# Fitting a nanobody to peptide deformylase

This site on peptide deformylase posed a mixed chemical problem. Its loops offered backbone groups needing precisely placed hydrogen-bond partners, while its helices set hydrophobic side chains among charged ones. A nanobody had to cover the greasy patches without leaving polar groups buried and unpaired. Every structure and outcome described here was computed, not measured.

Target sequence: MALRKIVEQGEECLTKVCRPVEAFNRRLHDLLDDMAETLQNANGAGLAAPQVGVLRRACLVLDEKTEQYLELVNPVIIQQSGEQTGLEGCLSVPGKWGIVTRPNHVRVRAQDRNGKWFEVEGEGLTARAFCHEIEHLDGHLYTEHIDHFLTEEELRDYLEAEEQEAE

Starting nanobody: QVQLVESGGGMVQPGGSLRLSCAASGFSINNNLMSWVRRAPGKGPEWVSTIFEGGGSTSYADSVKGRFTISRDNAKNTLYLQMNSLKPEDTALYYCATRGSGVSGSRDHWGQGTQVTVSS

Backbone model:
């Protein structure tokens, strides 16, 4: 396992549509392992293969219920409902944040690292991460859903309000 | 896996100084928003200060501006809060908090806190 360099906004690979994974081999497994180490070191909730320069349809999403990373190969959203509006950032857009509205509930169909199909549901942060990571596989950044990046003052005010709600 | 451990609290007279530390493990603090938050007796959480990702800019609550300084040491993976000119109203349990970088900014972790008591 090794840390991989995270590609930042402006790099061409973040704008391309990723190809499906067809071979479920050591190369895929090493990629997923490296992505997991990279995501853990960043304390993030998700990471997509194009963010480490690999144009394949694979991503990781933190499952809040189990606190483990879901390995999602060739993922497709098959159901979504509800609505949540909240703070969103991206490892490929460091130091910047925006407010994004996403479904509150999402069901994904994907393959595991061995090519076996499964379905998984998520809500809240996990649902947000599903949407965010799958959009990366189609060459889209969350910045397409915002009107502006929050200023430092706006971010501070958001965090203060969120902490009051958490009590 | 993520763990934040605060230390450096204690009792101090008004006008005194303390330096709080927050040792982090399981992730690199450089990639995260790091904050200090405090809870005074009988009150809810009050944001104190934030240092942005990449050793960037810092922000402070008006009540502590000019008296407190947030900083980080990436080599030690440790966040600091230098508190000067302490007042009785700074008495609180002080928490280190992180907001994870990545797909969303809503993933939070908190330490258990370190007590600061300012009294004559």
């Amino acid at each position: 396992m090794a840390l991989r360099k995270i590609v930042e906004q402006g790099e061409e690979c973040l704008t391309k549509v990723c190809r499906p994974v067809e071979a479920f081999n050591r190369r895929l497994h090493d990629l997923l392992d490296d992505m997991a180490e990279t995501l853990q070191n960043a304390n993030g909730a998700g990471l997509a293969a194009p963010q480490v320069g690999v144009l394949r349809r694979a991503c990781l999403v933190l499952d809040e219920k189990t606190e483990q990373y879901l390995e999602l190969v060739n993922p497709v959203i098959i159901q979504q409902s509800g609505e949540q509006t909240g703070l969103e950032g991206c490892l490929s857009v460091p130091g910047k944040w925006g407010i994004v509205t996403r479904p509150n509930h999402v069901r994904v169909r994907a393959q595991d690292r061995n090519g076996k199909w499964f379905e998984v549901e998520g809500e809240g942060l996990t649902a947000r991460a599903f949407c965010h990571e799958i959009e990366h596989l189609d060459g889209h950044l969350y910045t397409e859903h915002i009107d502006h990046f929050l200023t430092e003052e706006e971010l501070r005010d958001y965090l203060e309000a969120e902490e009051q709600e958490a009590e | 896996q993520v763990q934040l451990v605060e230390s450096g609290g204690g009792m101090v007279q008004p006008g005194g100084s303390l330096r709080l530390s927050c040792a982090a493990s399981g992730f690199s603090i450089n990639n995260n928003l790091m904050s200090w938050v405090r809870r005074a007796p009988g009150k809810g959480p009050e944001w104190v200060s934030t240092i942005f990702e990449g050793g960037g800019s810092t922000s402070y609550a008006d009540s502590v501006k000019g008296r407190f300084t947030i900083s980080r040491d990436n080599a030690k993976n440790t966040l600091y809060l230098q508190m000067n000119s302490l007042k009785p109203e700074d008495t609180a349990l002080y928490y280190c908090a992180t907001r994870g970088s990545g797909v969303s900014g809503s993933r939070d972790h908190w330490g258990q806190g370190t007590q600061v008591t300012v009294s004559s």

Numbering runs sequentially along each chain, without an antibody scheme. Each variant was made from, and compared with, the best design so far, called the reference. All changes were in the nanobody.

## 1. Asn32 to Ser, Ser101 to Asp

Asn32 in CDR1 hydrogen-bonded to the target's Ala42 backbone and Asn43; Ser101 in CDR3 bonded to the same backbone and touched target Leu91. The variant ranked worse. Asp101 made backbone bonds to target Asn43 and Leu91, but Ser32 only grazed the surface, perhaps too short to replace the amide.

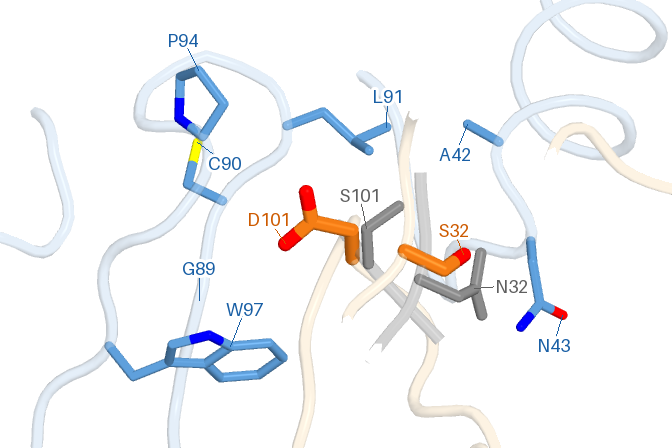
Ser101 to Asp and Asn32 to Ser near target Ala42, Asn43 and Leu91, with old side chains gray, new ones orange and target residues blue. Only one of the repeated predictions is pictured each time, with dashes for its possible hydrogen bonds; some don't hold up in repeat predictions, and the text doesn't count them.

## 2. Gly54 to Asp, Gly100 to Pro

Gly54 in CDR2 had no consistent partner, and Gly100 in CDR3 brushed target Asn43 and Trp97. The calculation disfavored the pair. Asp54 remained unengaged and Pro100 made only glancing contact, leaving the result unexplained.

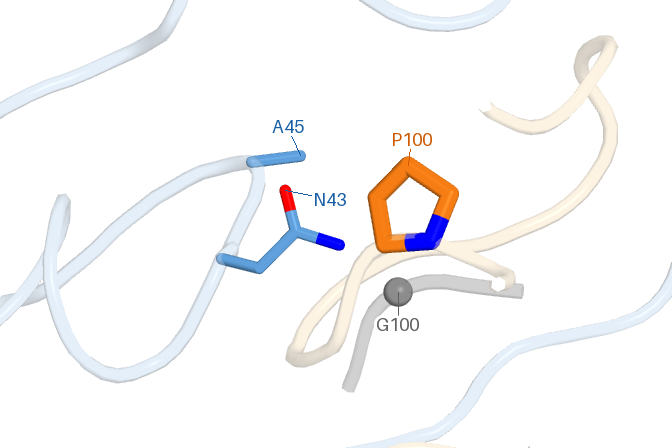
Gly100 to Pro beside target Asn43 and Ala45.

## 3. Gly26 to Ser, Phe27 to His

In CDR1, the Gly26 backbone bonded to target Gln40, while Phe27 rested against target Asn43. Together the changes were predicted to be harmful. His27 touched both Asn41 and Asn43 on the target, but Ser26 lost the bond to Gln40, a possible cause.

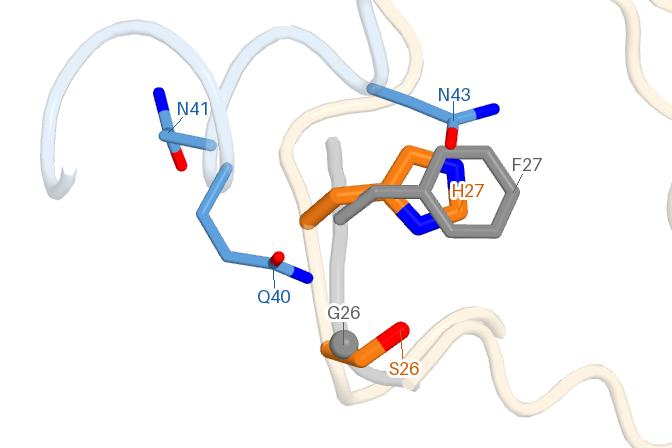
Phe27 to His and Gly26 to Ser with target Gln40, Asn41 and Asn43.

## 4. Phe27 to Thr, Glu53 to Leu

Phe27 lay against target Asn43, and Glu53 in CDR2 contacted target Gly95 and Trp97, hydrogen-bonding to the latter. This variant ranked far worse. No reliable binding geometry emerged, although leucine's inability to accept a side-chain hydrogen bond may have mattered.

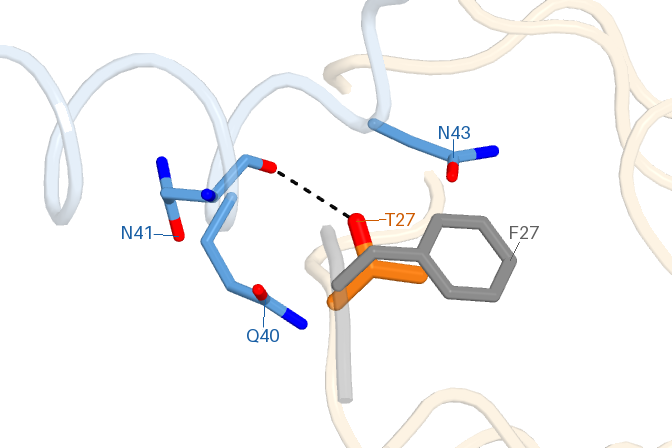
Phe27 to Thr near target Gln40, Asn41 and Asn43.

## 5. Phe27 to Met, Ser28 to Gly

Next to the Phe27 contact with target Asn43, Ser28 paired its backbone with that of target Asn41. The combination was predicted to be deleterious. Both contacts survived, but the nanobody's Asn32 no longer packed against Asn43. A flexible methionine beside a glycine may have loosened CDR1.

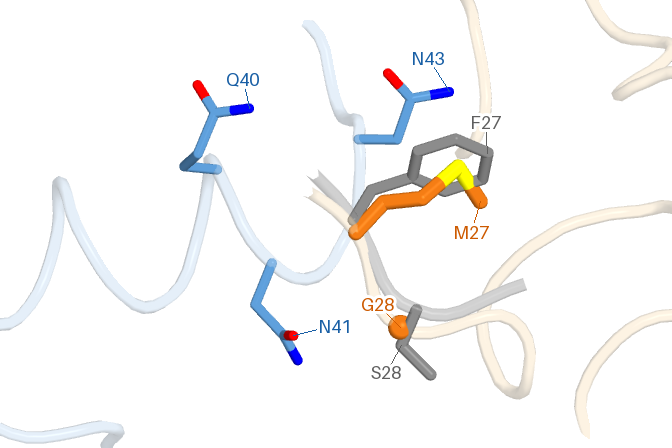
Phe27 to Met and Ser28 to Gly with target Gln40, Asn41 and Asn43.

## 6. Asn31 to Leu, Ser101 to Gly

Asn31 in CDR1 leaned on target Ala42, while Ser101 bonded to that alanine's backbone and touched target Leu91. The calculation favored this variant, which became the reference. Leu31 kept the alanine contact, Gly101 made backbone bonds with target Ala42 and Asn43, and nanobody Ser28 gained a bond to target Asn41. Leucine plausibly suited the methyl group and glycine let the backbones approach, but neither change was tested alone.

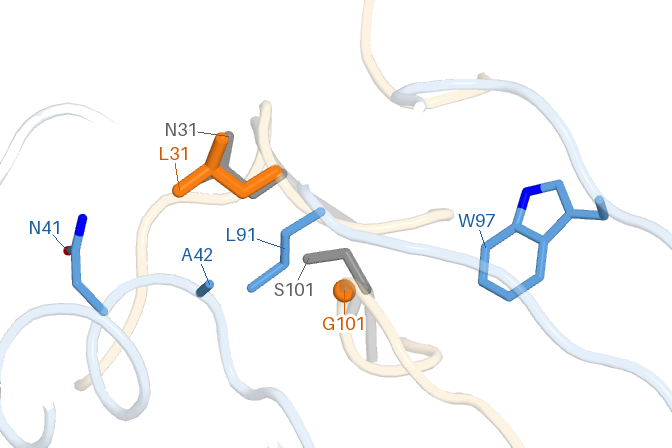
Ser101 to Gly and Asn31 to Leu near target Asn41, Ala42 and Leu91.

## 7. Glu53 to Arg, Val103 to Gly

Glu53 bonded to target Trp97. Val103 in CDR3 sat among target Leu125, Arg128, Ala129 and His132, its backbone paired with target Gly89. Predicted binding was much weaker, and the nanobody could not be placed with confidence. Either the charge reversal or the loss of hydrophobic bulk could have been responsible.

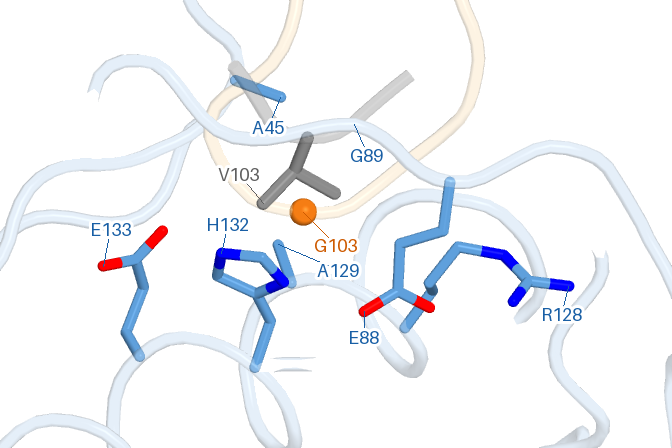
Val103 to Gly among target Gly89, Arg128, Ala129 and His132.

## 8. Leu31 to Gln, Glu53 to Phe

Leu31 touched target Ala42, and Glu53 lay along target Pro94, Gly95 and Trp97. The pair was strongly disfavored by the calculation. Gln31 added a bond to target Asn41, but Phe53 retained only Pro94, and nanobody Gly101 lost its bond to Ala42. An aromatic ring seemed a poor substitute for the tryptophan's polar partner.

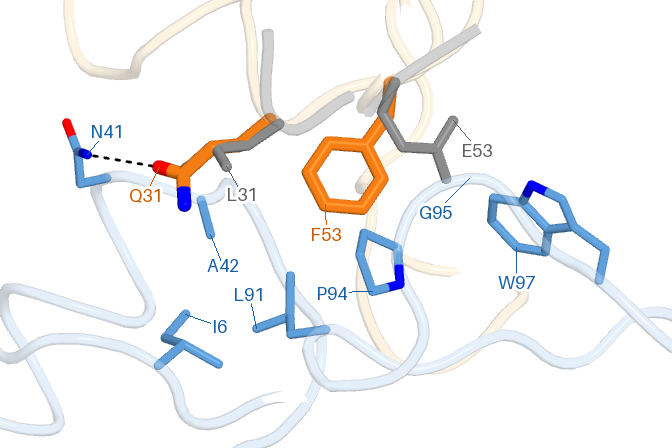
Glu53 to Phe and Leu31 to Gln with target Asn41, Ala42, Pro94 and Trp97.

## 9. Asn32 to Asp, Glu53 to Gln

Asn32 bonded to target Ala42 and Asn43, and Glu53 to target Trp97. Although nearly preserving shape, the changes were predicted to be very harmful. Asp32 lost the Ala42 bond, Gln53 bonded to the target's Gly95 backbone instead of Trp97, and nanobody Gly101 lost its backbone pairing. Aspartate lacks the amide's hydrogen-bond donor, which may have helped unravel this network.

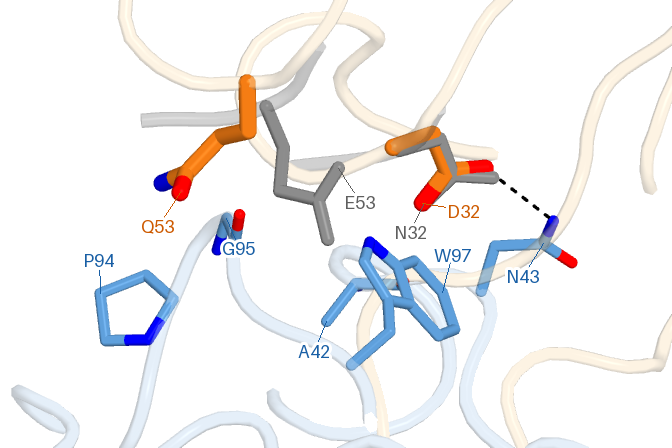
Glu53 to Gln and Asn32 to Asp near target Ala42, Asn43, Gly95 and Trp97.

## 10. Arg99 to Tyr, Val103 to Pro

Arg99 in CDR3 touched target Leu159 and formed a salt bridge with target Glu162; Val103 nestled by target Ala129 and His132. The variant ranked better and was carried forward as the reference. Tyr99 kept Leu159 and bonded to target Glu163. Pro103 fitted against the target's Ala45, Glu88, Ala129 and His132, preserving the backbone bond to Gly89, while nanobody Phe52 gained contact with target Gly95 and Trp97. Proline may have stiffened a useful loop shape, though its contribution could not be separated from tyrosine's.

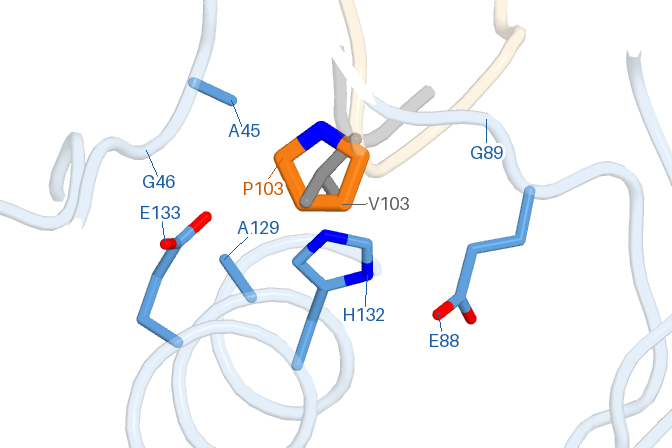
Val103 to Pro among target Ala45, Glu88, Ala129 and His132.

## 11. Phe27 to Gln, Ser59 to Asp

Phe27 covered target Asn43, and Ser59 in CDR2 touched target Glu152. This design was predicted to bind far more weakly and gave no trustworthy complex. Repulsion between Asp59 and the target glutamate was one possible cause, loss of the aromatic ring another.

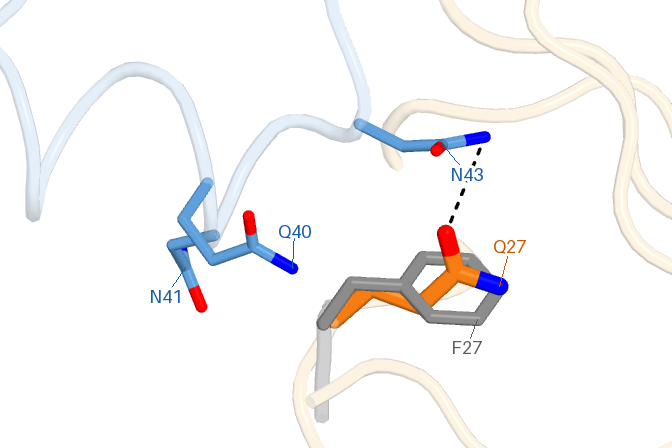
Phe27 to Gln beside target Gln40, Asn41 and Asn43.

## 12. Ser59 to Gly, Gly100 to Asn

Ser59 met target Glu152, whereas Gly100 only skimmed target Asn43 and Trp97. The result ranked below the reference. Asn100 reached target Gly44 and bonded to the neighboring Ala45 backbone, but Gly59 nearly lost contact, and nanobody Phe52 left target Gly95 and Trp97. The losses apparently outweighed the new bonds.

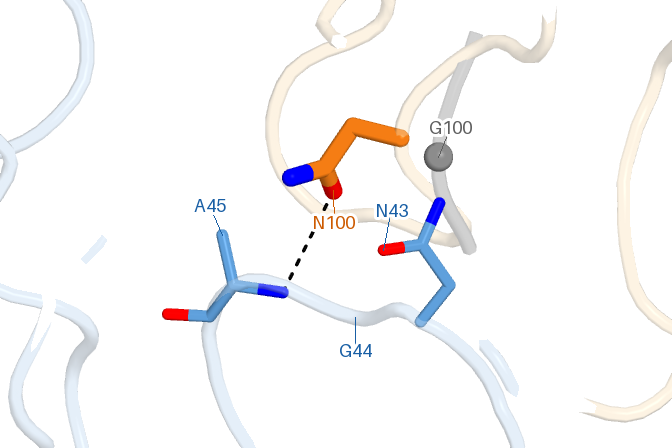
Gly100 to Asn with target Asn43, Gly44 and Ala45.

## 13. Phe52 to Ser, Glu53 to Val

Both CDR2 residues lay against target Gly95 and Trp97, with Phe52 also reaching target Leu155. Replacing them was predicted to be highly deleterious. Ser52 had no lasting contact, Val53 kept only Gly95, and nanobody Leu33 also lost Trp97. Uncovering that tryptophan was probably costly.

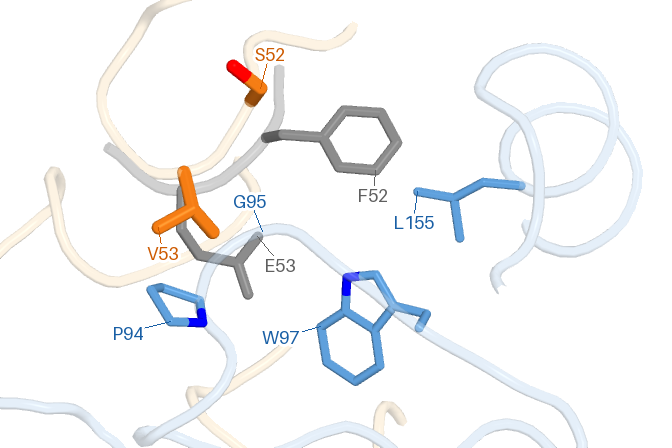
Glu53 to Val and Phe52 to Ser near target Gly95, Trp97 and Leu155.

## 14. Glu53 to Asp, Pro103 to Gly

Glu53 bonded to target Trp97, and Pro103 filled the space by target Ala129 and His132. The calculation disfavored the variant. Asp53 preserved the tryptophan bond, but Gly103 kept only its backbone link to target Gly89, making lost packing the likelier explanation.

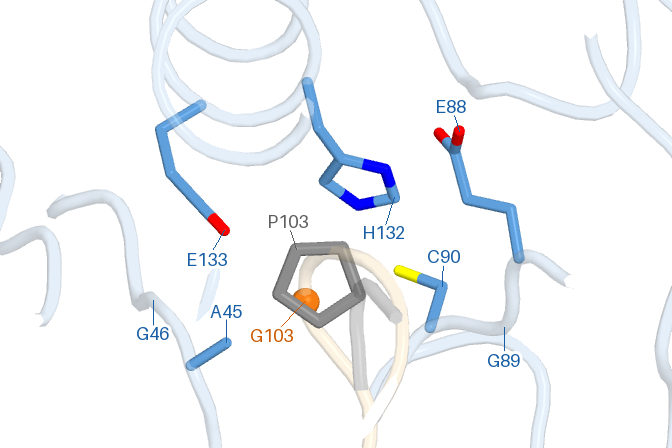
Pro103 to Gly among target Ala45, Glu88, Gly89 and His132.

## 15. Leu31 to Trp, Tyr99 to Phe

Leu31 touched target Ala42; Tyr99 contacted target Leu159 and bonded to target Glu163. Weaker binding was predicted. Trp31 additionally reached target Ile6 and Leu91, and Phe99 reached target Trp97, but the Glu163 bond disappeared, as did a bond from nanobody Ser28 to target Asn41. Extra hydrophobic contact seemingly did not compensate.

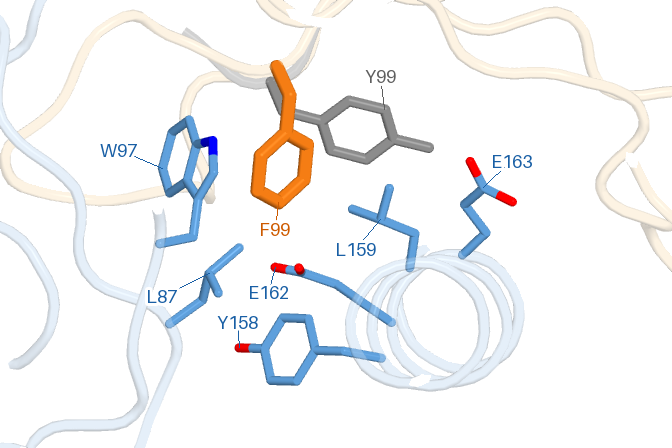
Tyr99 to Phe with target Trp97, Leu159 and Glu163.

## What the predictions favored

Variant 10 was the best overall and ranked far better than the start. It carried Asn31 to Leu, Arg99 to Tyr, Ser101 to Gly and Val103 to Pro, and its interface was predicted with confidence.

Final nanobody: QVQLVESGGGMVQPGGSLRLSCAASGFSINLNLMSWVRRAPGKGPEWVSTIFEGGGSTSYADSVKGRFTISRDNAKNTLYLQMNSLKPEDTALYYCATYGGGPSGSRDHWGQGTQVTVSS

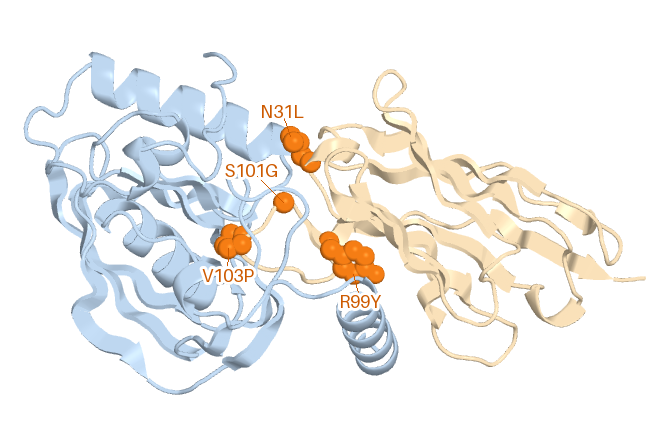
The final complex, with the target pale blue, the nanobody pale orange and side chains differing from the start as orange spheres.

Because changes came in pairs, preferences at single positions remained inferences. Along the target's Asn41 to Asn43 stretch, the predictions favored a nanobody with aromatic Phe27, hydrogen-bonding Ser28 and Asn32, aliphatic Leu31, and Gly101 for close backbone pairing. They favored compact Pro103 against target Ala129 and His132, and Tyr99, offering both ring and hydroxyl, against target Leu159 and Glu163. Framework Trp47 also lay on that helix but was never varied.

Target Trp97 appeared best served by the nanobody's hydrophobic Leu33 and Phe52 together with a carboxylate at position 53: every variant lacking that acid ranked far worse. The predictions also argued against replacing the nanobody's Phe27 or Asn32, enlarging Gly100, reducing position 103 to glycine, or putting an acid at position 59 beside target Glu152.